Biochemist: The target is a bacterial protein annotated as dinitrogenase iron-molybdenum cofactor, possibly just one domain of it: MKAAIATEGSRVAQHFGRCPHFTIVEIEGGSVISQERVVNPRAGPGSLPQFLKSQGIGLIICGGMGERAQVFFKQMGIDIILGVTGTIDEVVDNLTAGKLSGGKSLCPKGGGETVEPCDGKEER

The starting design is an 84-residue minibinder: GAEELERRFDEAAREVYRLLREYREAGLDAERLVELFEERDRALREMWDLMGEFARETDDEEKREEMRRKFREANDEYWDEVFN

Co-folded model of the target and the binder:
Amino acid sequence: MKAAIATEGSRVAQHFGRCPHFTIVEIEGGSVISQERVVNPRAGPGSLPQFLKSQGIGLIICGGMGERAQVFFKQMGIDIILGVTGTIDEVVDNLTAGKLSGGKSLCPKGGGETVEPCDGKEER
Amino acid sequence: GAEELERRFDEAAREVYRLLREYREAGLDAERLVELFEERDRALREMWDLMGEFARETDDEEKREEMRRKFREANDEYWDEVFN
């Protein structure tokens, strides 16, 4: 299976859409087959969902993601684990051990109690 | 001419902002959200292509930079609204 981990430095990014990188990891039989850091294709013409699908991604892992984005990715057949913190190494270890679990988005737009954007930007 | 390319660029930019408004209004309608994302993708690609063509037809660096800024703003606004 292939997962995309929202990445900032050596840690899981708190905001899915603003992360500078993704860590693409493929795991088979409890072993890491490949692990590659790629630049988030945000800056030019392109589609992050189409990019993730072209990579064969079936799972996104991040700290937070807006609720519309969650519904959007689920519609595209991509599962999501939210509320994840820690280093990329820790997350990968938990994935291979079958121990990675999620929680609430760490961003208000992802089901929090406020309607403010995850990055603090107000709509209007 | 270069003026026509700029006009078409601005039309594509307005299309992106119209689509963002519709995206905000779509709630959690997953099919509508995917449809709007795909339409936005086409409009942003058109902006990018027109920006490149404009740059090949004129040496107006001030206008080139303005178009680059407009593209970045439209693209950033979309990403903020959709993915954050």

How does it sit on the target?

Structural biologist: Every structure and binding effect here is computed by a prediction model, not measured. The binder's Tyr23, Leu28 and Leu33 gather around target Arg68, which forms a salt bridge with binder Glu81. On the binder's second helix, Val34 and Phe37 meet target Phe72, and Trp48 rests on target Pro45. Its third helix lays Trp79 against target Arg42 and Leu48, and Phe83 against target Phe16, Pro49 and Phe73, while its Asp76 and Asp80 pair with target Arg42. Each mutant is compared with the reference, the best design so far.

Biochemist: What does Y23K do in the first helix?

Structural biologist: It ranks worse. Binder Tyr23 lies against target Arg68, and with lysine the complex cannot be placed reliably. Replacing a ring with a positive charge beside an arginine is plausibly unfavorable.

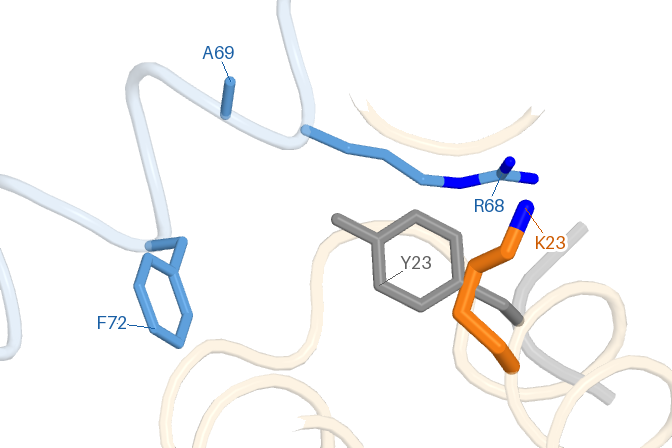
Y23K, with the old side chain in gray, the new one in orange, and target Arg68, Ala69 and Phe72 in blue. Throughout, dashed lines are the polar contacts of just the one model drawn; the discussion ignores those that don't recur across predictions.

Biochemist: And L28F, in the loop after that helix?

Structural biologist: It is predicted to be neutral. Phenylalanine keeps leucine's contacts with target Glu67 and Arg68 but loses Val71. New backbone hydrogen bonds from binder Tyr23 and Arg24 to target Arg68 may compensate. Leucine stays.

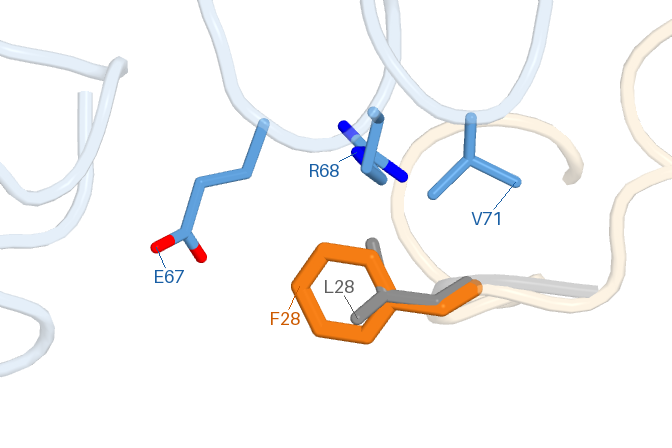
L28F beside target Glu67, Arg68 and Val71.

Biochemist: How about A30G/F37Y, on the second helix?

Structural biologist: The modelled interaction gets stronger, and this becomes the reference. Binder Tyr37 preserves the ring's packing against target Ser47, Pro49 and Phe72 and adds a hydrogen bond to Ser47. Binder Gly30 only grazes target Gln75, where alanine made firmer contact, and binder Asp80 loses its salt bridge to target Arg42. The added hydroxyl is an appealing explanation, but neither change is tested alone.

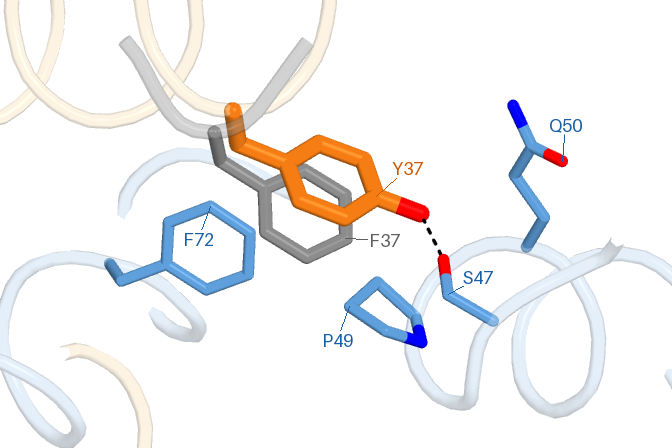
F37Y with target Ser47, Pro49, Gln50 and Phe72.

Biochemist: What happens with L33Y on the same helix?

Structural biologist: That mutant is predicted to bind more weakly. Leucine touches target Arg68 and Val71 in the reference, and tyrosine also reaches Phe72, but binder Leu28 loses target Val71. Perhaps the rigid ring disturbs its neighbors even as it adds contact.

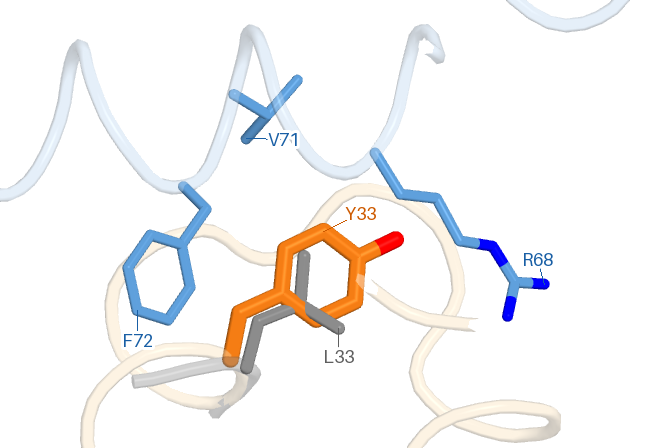
L33Y near target Arg68, Val71 and Phe72.

Biochemist: Back in the loop, what about L28M?

Structural biologist: It ranks about the same and is not kept. Methionine covers target Glu67, Arg68 and Val71 just as leucine does, suggesting that this spot accepts various sizeable nonpolar side chains.

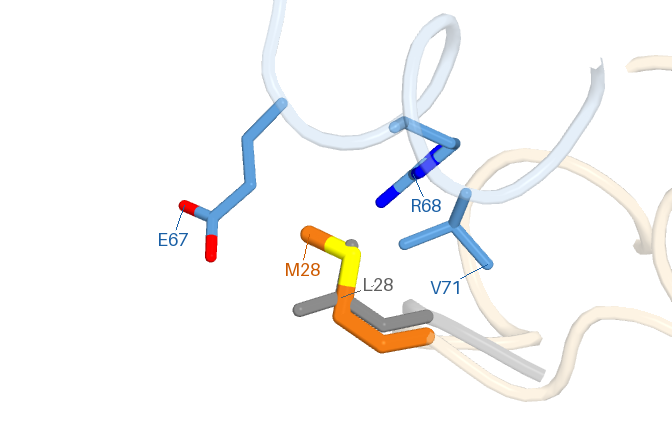
L28M alongside target Glu67, Arg68 and Val71.

Biochemist: How does L28I/V34A/D41E fare?

Structural biologist: It ranks far worse, with no dependable arrangement of the complex. In the reference, binder Leu28 makes those loop contacts, Val34 sits against target Phe72, Gln75 and Met76, and binder Asp41 brushes target Gly46, Ser47 and Gln50. Shrinking the valine could leave a hydrophobic gap, though any of the changes might be responsible.

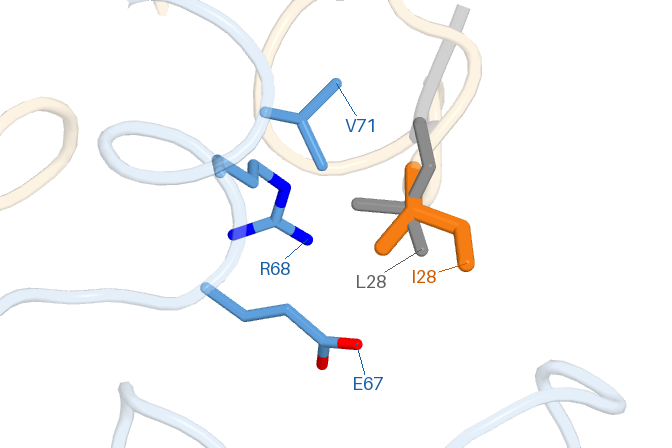
L28I with target Glu67, Arg68 and Val71.

Biochemist: What does W79Y do on the third helix?

Structural biologist: It is predicted to be beneficial and is carried forward. Like tryptophan, tyrosine lies against target Arg42 and Leu48, but it also hydrogen bonds to target Asn40 and the backbone of Gly17. Binder Asp80 regains its salt bridge with target Arg42. A smaller ring tipped with a hydroxyl seems to suit this partly polar site.

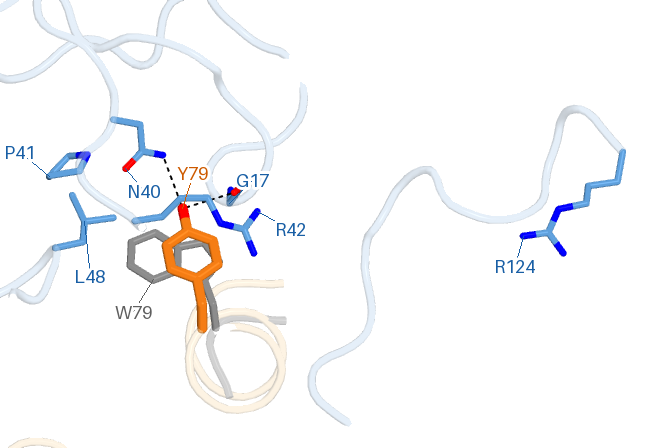
W79Y among target Gly17, Asn40, Arg42 and Leu48.

Biochemist: And Y79F/D80H?

Structural biologist: The modelled interaction gets weaker. Binder Phe79 still touches target Arg42 and Leu48 but cannot make tyrosine's hydrogen bonds, and binder His80 gives up the salt bridge to Arg42, merely skimming target Arg18. Both polar losses could matter, and this pair cannot separate them.

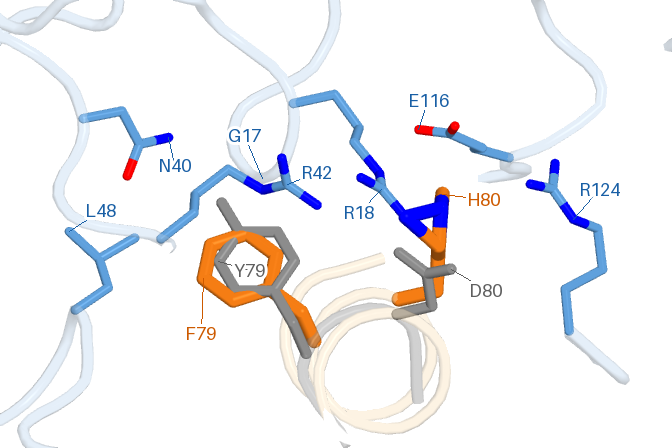
Y79F/D80H with target Gly17, Arg18, Asn40, Arg42 and Leu48.

Biochemist: What is the outcome for L33M?

Structural biologist: This mutant is predicted to bind more tightly and becomes the reference. Methionine keeps leucine's contact with target Arg68 and extends to Phe72, while binder Asp41 gains a hydrogen bond to target Ser47. Tyrosine here also reaches Phe72, and both cost binder Leu28 its contact with target Val71, so those contacts don't explain the difference. A flexible chain may simply fit more easily than a ring.

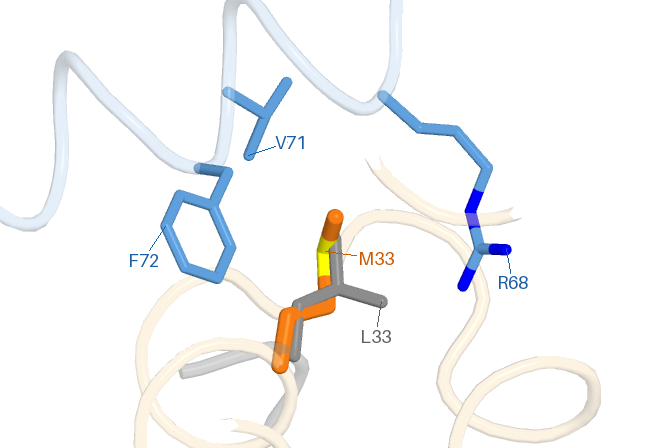
L33M beside target Arg68, Val71 and Phe72.

Biochemist: What about M67I, on the third helix?

Structural biologist: The ranking hardly moves, so methionine stays. Neither side chain has a consistent contact with the target, which probably explains the indifference.

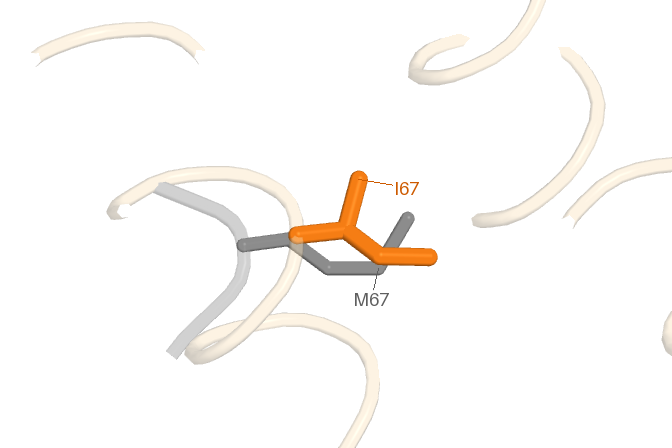
M67I, with no target residue close enough to draw.

Biochemist: How does D41R/E77R come out?

Structural biologist: It is predicted to be deleterious. Binder Asp41's hydrogen bond to target Ser47 disappears, and the arginine only brushes target Pro45, Ser47 and Gln50. Binder position 77 makes no lasting contact either way. The lost bond may contribute, as may extra positive charge near an arginine-rich target surface.

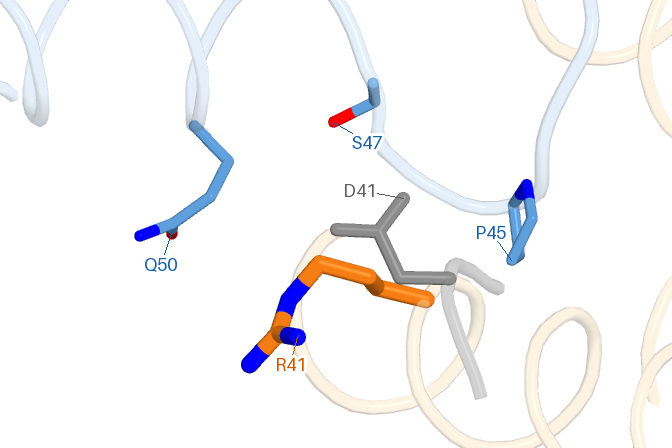
D41R near target Pro45, Ser47 and Gln50.

Biochemist: And R14E, in the first helix?

Structural biologist: The modelled interaction is essentially unchanged, and the reference stands. Neither residue engages the target steadily. Binder Tyr23 slips off target Phe72, apparently at little cost.

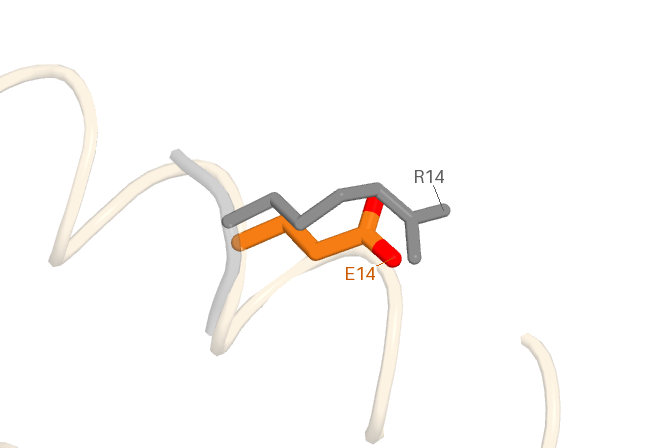
R14E, with no target residue within drawing range.

Biochemist: What does R40Y do on the second helix?

Structural biologist: It ranks worse. Binder Arg40 lightly touches target Gly46 and Ser47, whereas tyrosine finds no stable partner. The neighboring binder Asp41 loses its hydrogen bond to Ser47, so the harm may be indirect.

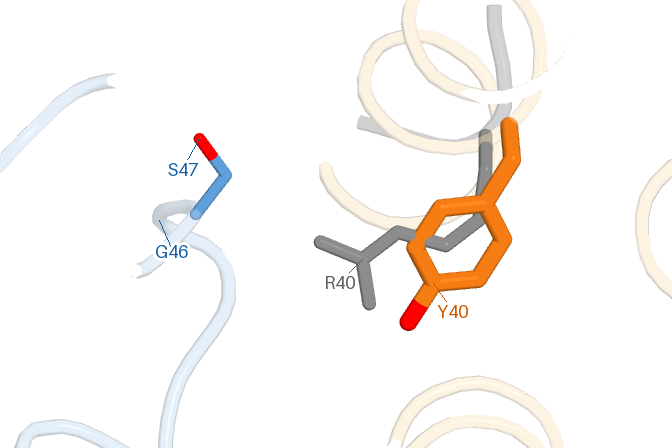
R40Y with target Gly46 and Ser47.

Biochemist: What about R24E/G27A/L28A, in and beside the loop?

Structural biologist: Binding is predicted to be much weaker. Binder Gly27's backbone hydrogen bond to target Arg68 is lost, and alanine at binder position 28 abandons leucine's packing against target Glu67 and Arg68. Binder position 24 remains marginal. The loop may need glycine's backbone freedom, a large side chain next to it, or both.

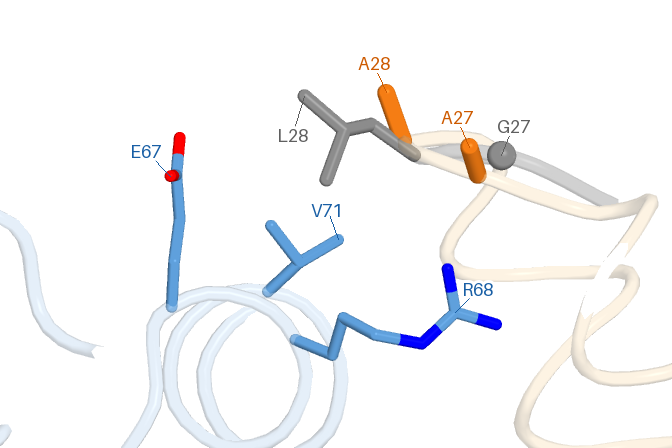
G27A/L28A beside target Glu67, Arg68 and Val71.

Biochemist: How does G30R fare?

Structural biologist: It is predicted to be strongly deleterious. Binder Gly30 lies just within reach of target Val71 and Gln75, and arginine leaves no trustworthy model of the complex. Since alanine and glycine are both accommodated, I infer that there is little room for a long, charged side chain.

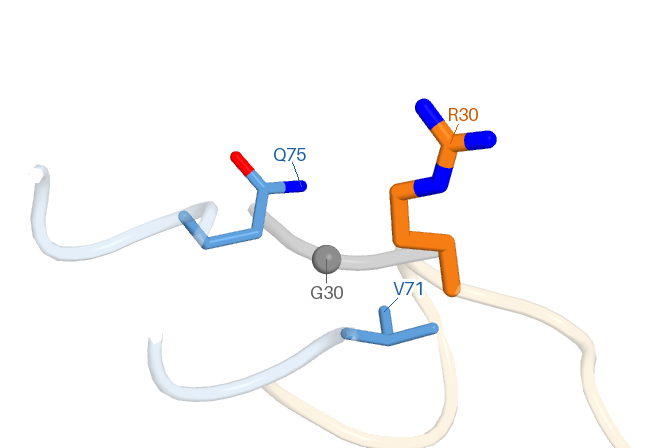
G30R near target Val71 and Gln75.

Biochemist: And F83L, near the binder's C terminus?

Structural biologist: The modelled interaction weakens. Phenylalanine nestles among target Phe16, Pro49, Phe72 and Phe73. Leucine keeps Pro49 and Phe73 and picks up target Leu48, but misses Phe16 and Phe72. This aromatic pocket appears to be better filled by a phenyl ring.

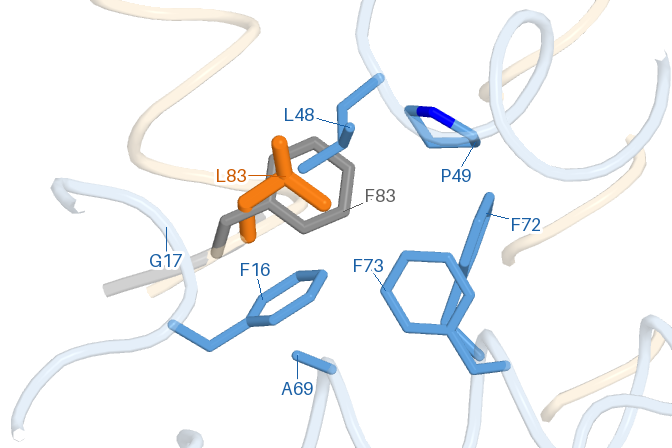
F83L among target Phe16, Leu48, Pro49, Phe72 and Phe73.

Biochemist: What happens with D41R/R45E?

Structural biologist: This mutant ranks worse. Binder Glu45 settles against target Pro45, which the old arginine only grazes, but binder Arg41 again trades the hydrogen bond to target Ser47 for glancing contacts. That trade may outweigh the new packing.

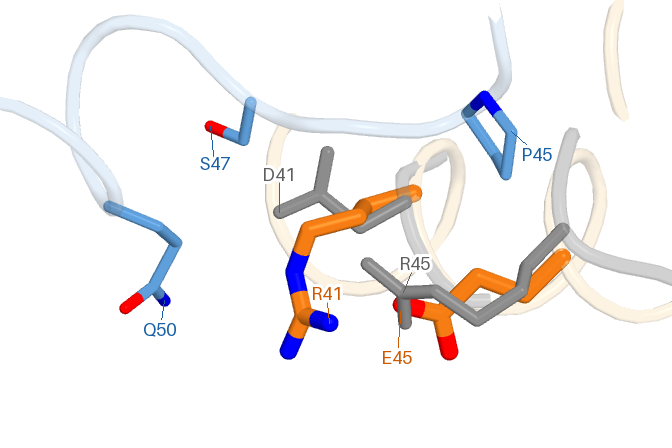
D41R/R45E with target Pro45, Ser47 and Gln50.

Biochemist: How about Y23P/D76V/F83W?

Structural biologist: It ranks far worse, and its placement is too uncertain to read contacts from. Proline removes binder Tyr23's ring from target Arg68 and Phe72 and may distort the helix. Valine cannot reproduce binder Asp76's salt bridge to target Arg42, and tryptophan may overfill the pocket that holds binder Phe83. The blame cannot be divided.

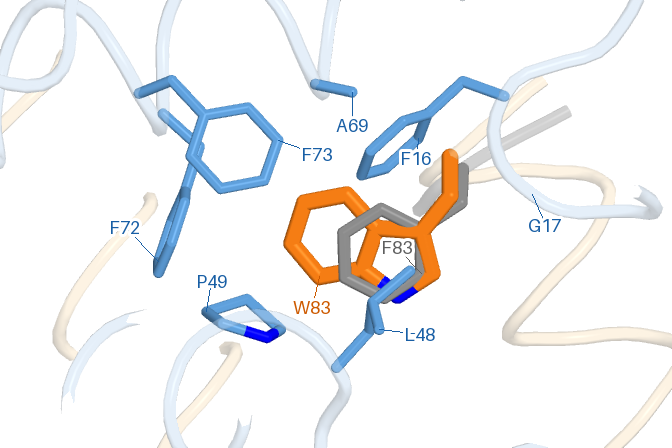
F83W among target Phe16, Pro49, Phe72 and Phe73.

Biochemist: And R14E/R40L/D41R?

Structural biologist: It is predicted to bind more tightly, and all three changes are kept. Binder Arg41 gives up aspartate's bond to target Ser47 but now lies against target Gly46 and Gln50. Binder Tyr37 hydrogen bonds to the backbones of those two residues, and binder Leu44 meets target Pro45. Neither Glu14 nor Leu40 of the binder has a steady contact. R14E alone is neutral and the other D41R mutants rank worse, so context seems to matter. Removing the adjacent charge of binder Arg40 might let Arg41 settle, but no mutant isolates that.

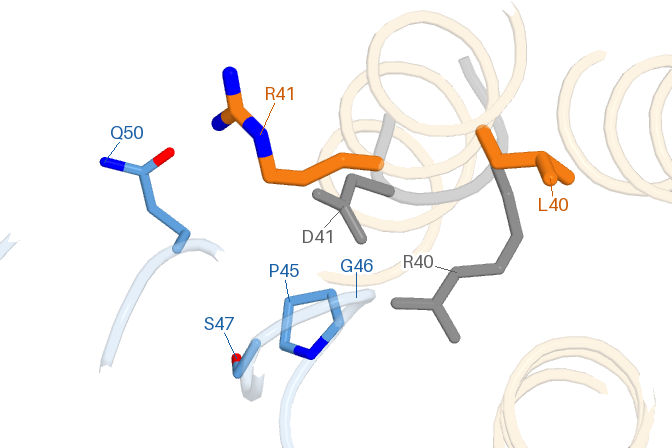
R40L/D41R beside target Pro45, Gly46, Ser47 and Gln50.

Biochemist: Which design is best overall?

Structural biologist: That one, carrying R14E/A30G/L33M/F37Y/R40L/D41R/W79Y. It ranks far better than the start, and its interface is predicted with confidence: GAEELERRFDEAAEEVYRLLREYREAGLDGERMVELYEELRRALREMWDLMGEFARETDDEEKREEMRRKFREANDEYYDEVFN

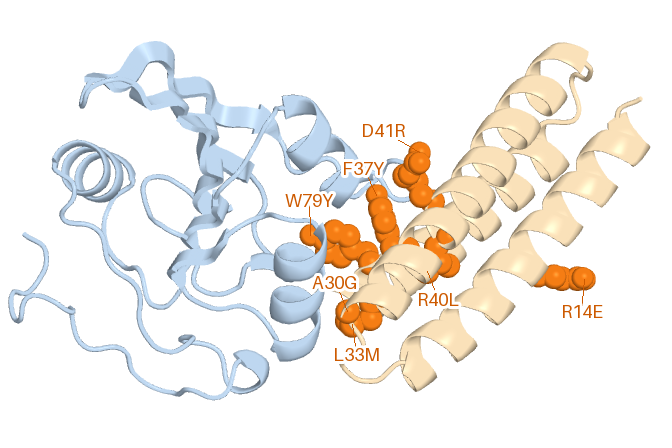
The whole final complex, with the target in pale blue, the binder in pale orange, and side chains that differ from the start as orange spheres.

Biochemist: So what does this target want from a binder?

Structural biologist: The predictions favor closely fitted nonpolar side chains around target Phe72, supplied by binder Phe83 in the aromatic pocket, a flexible Met33, and Val34. They also favor rings that both pack and hydrogen bond: tyrosine at binder position 79 and, less certainly, at 37. Target Arg68 is held by binder Tyr23, Glu81, the Gly27 backbone and a sizeable hydrophobic residue at 28. Target Arg42 pairs with the acidic binder Asp80, while binder Asn75 hydrogen bonds along that target loop's backbone, and binder Leu44, Trp48 and Phe71 cover target Pro45. Several of these roles rest on modelled contacts, with no single change to test them. Arginine at binder position 41 is favored only in the company of R14E/R40L.

On the binder, the predictions argue against lysine at 23, arginine in place of a small residue at 30, tyrosine at 33 or 40, and leucine at 83. They also disfavor combinations that strip the loop's grip on target Arg68 or the polar contacts of binder positions 79 and 80.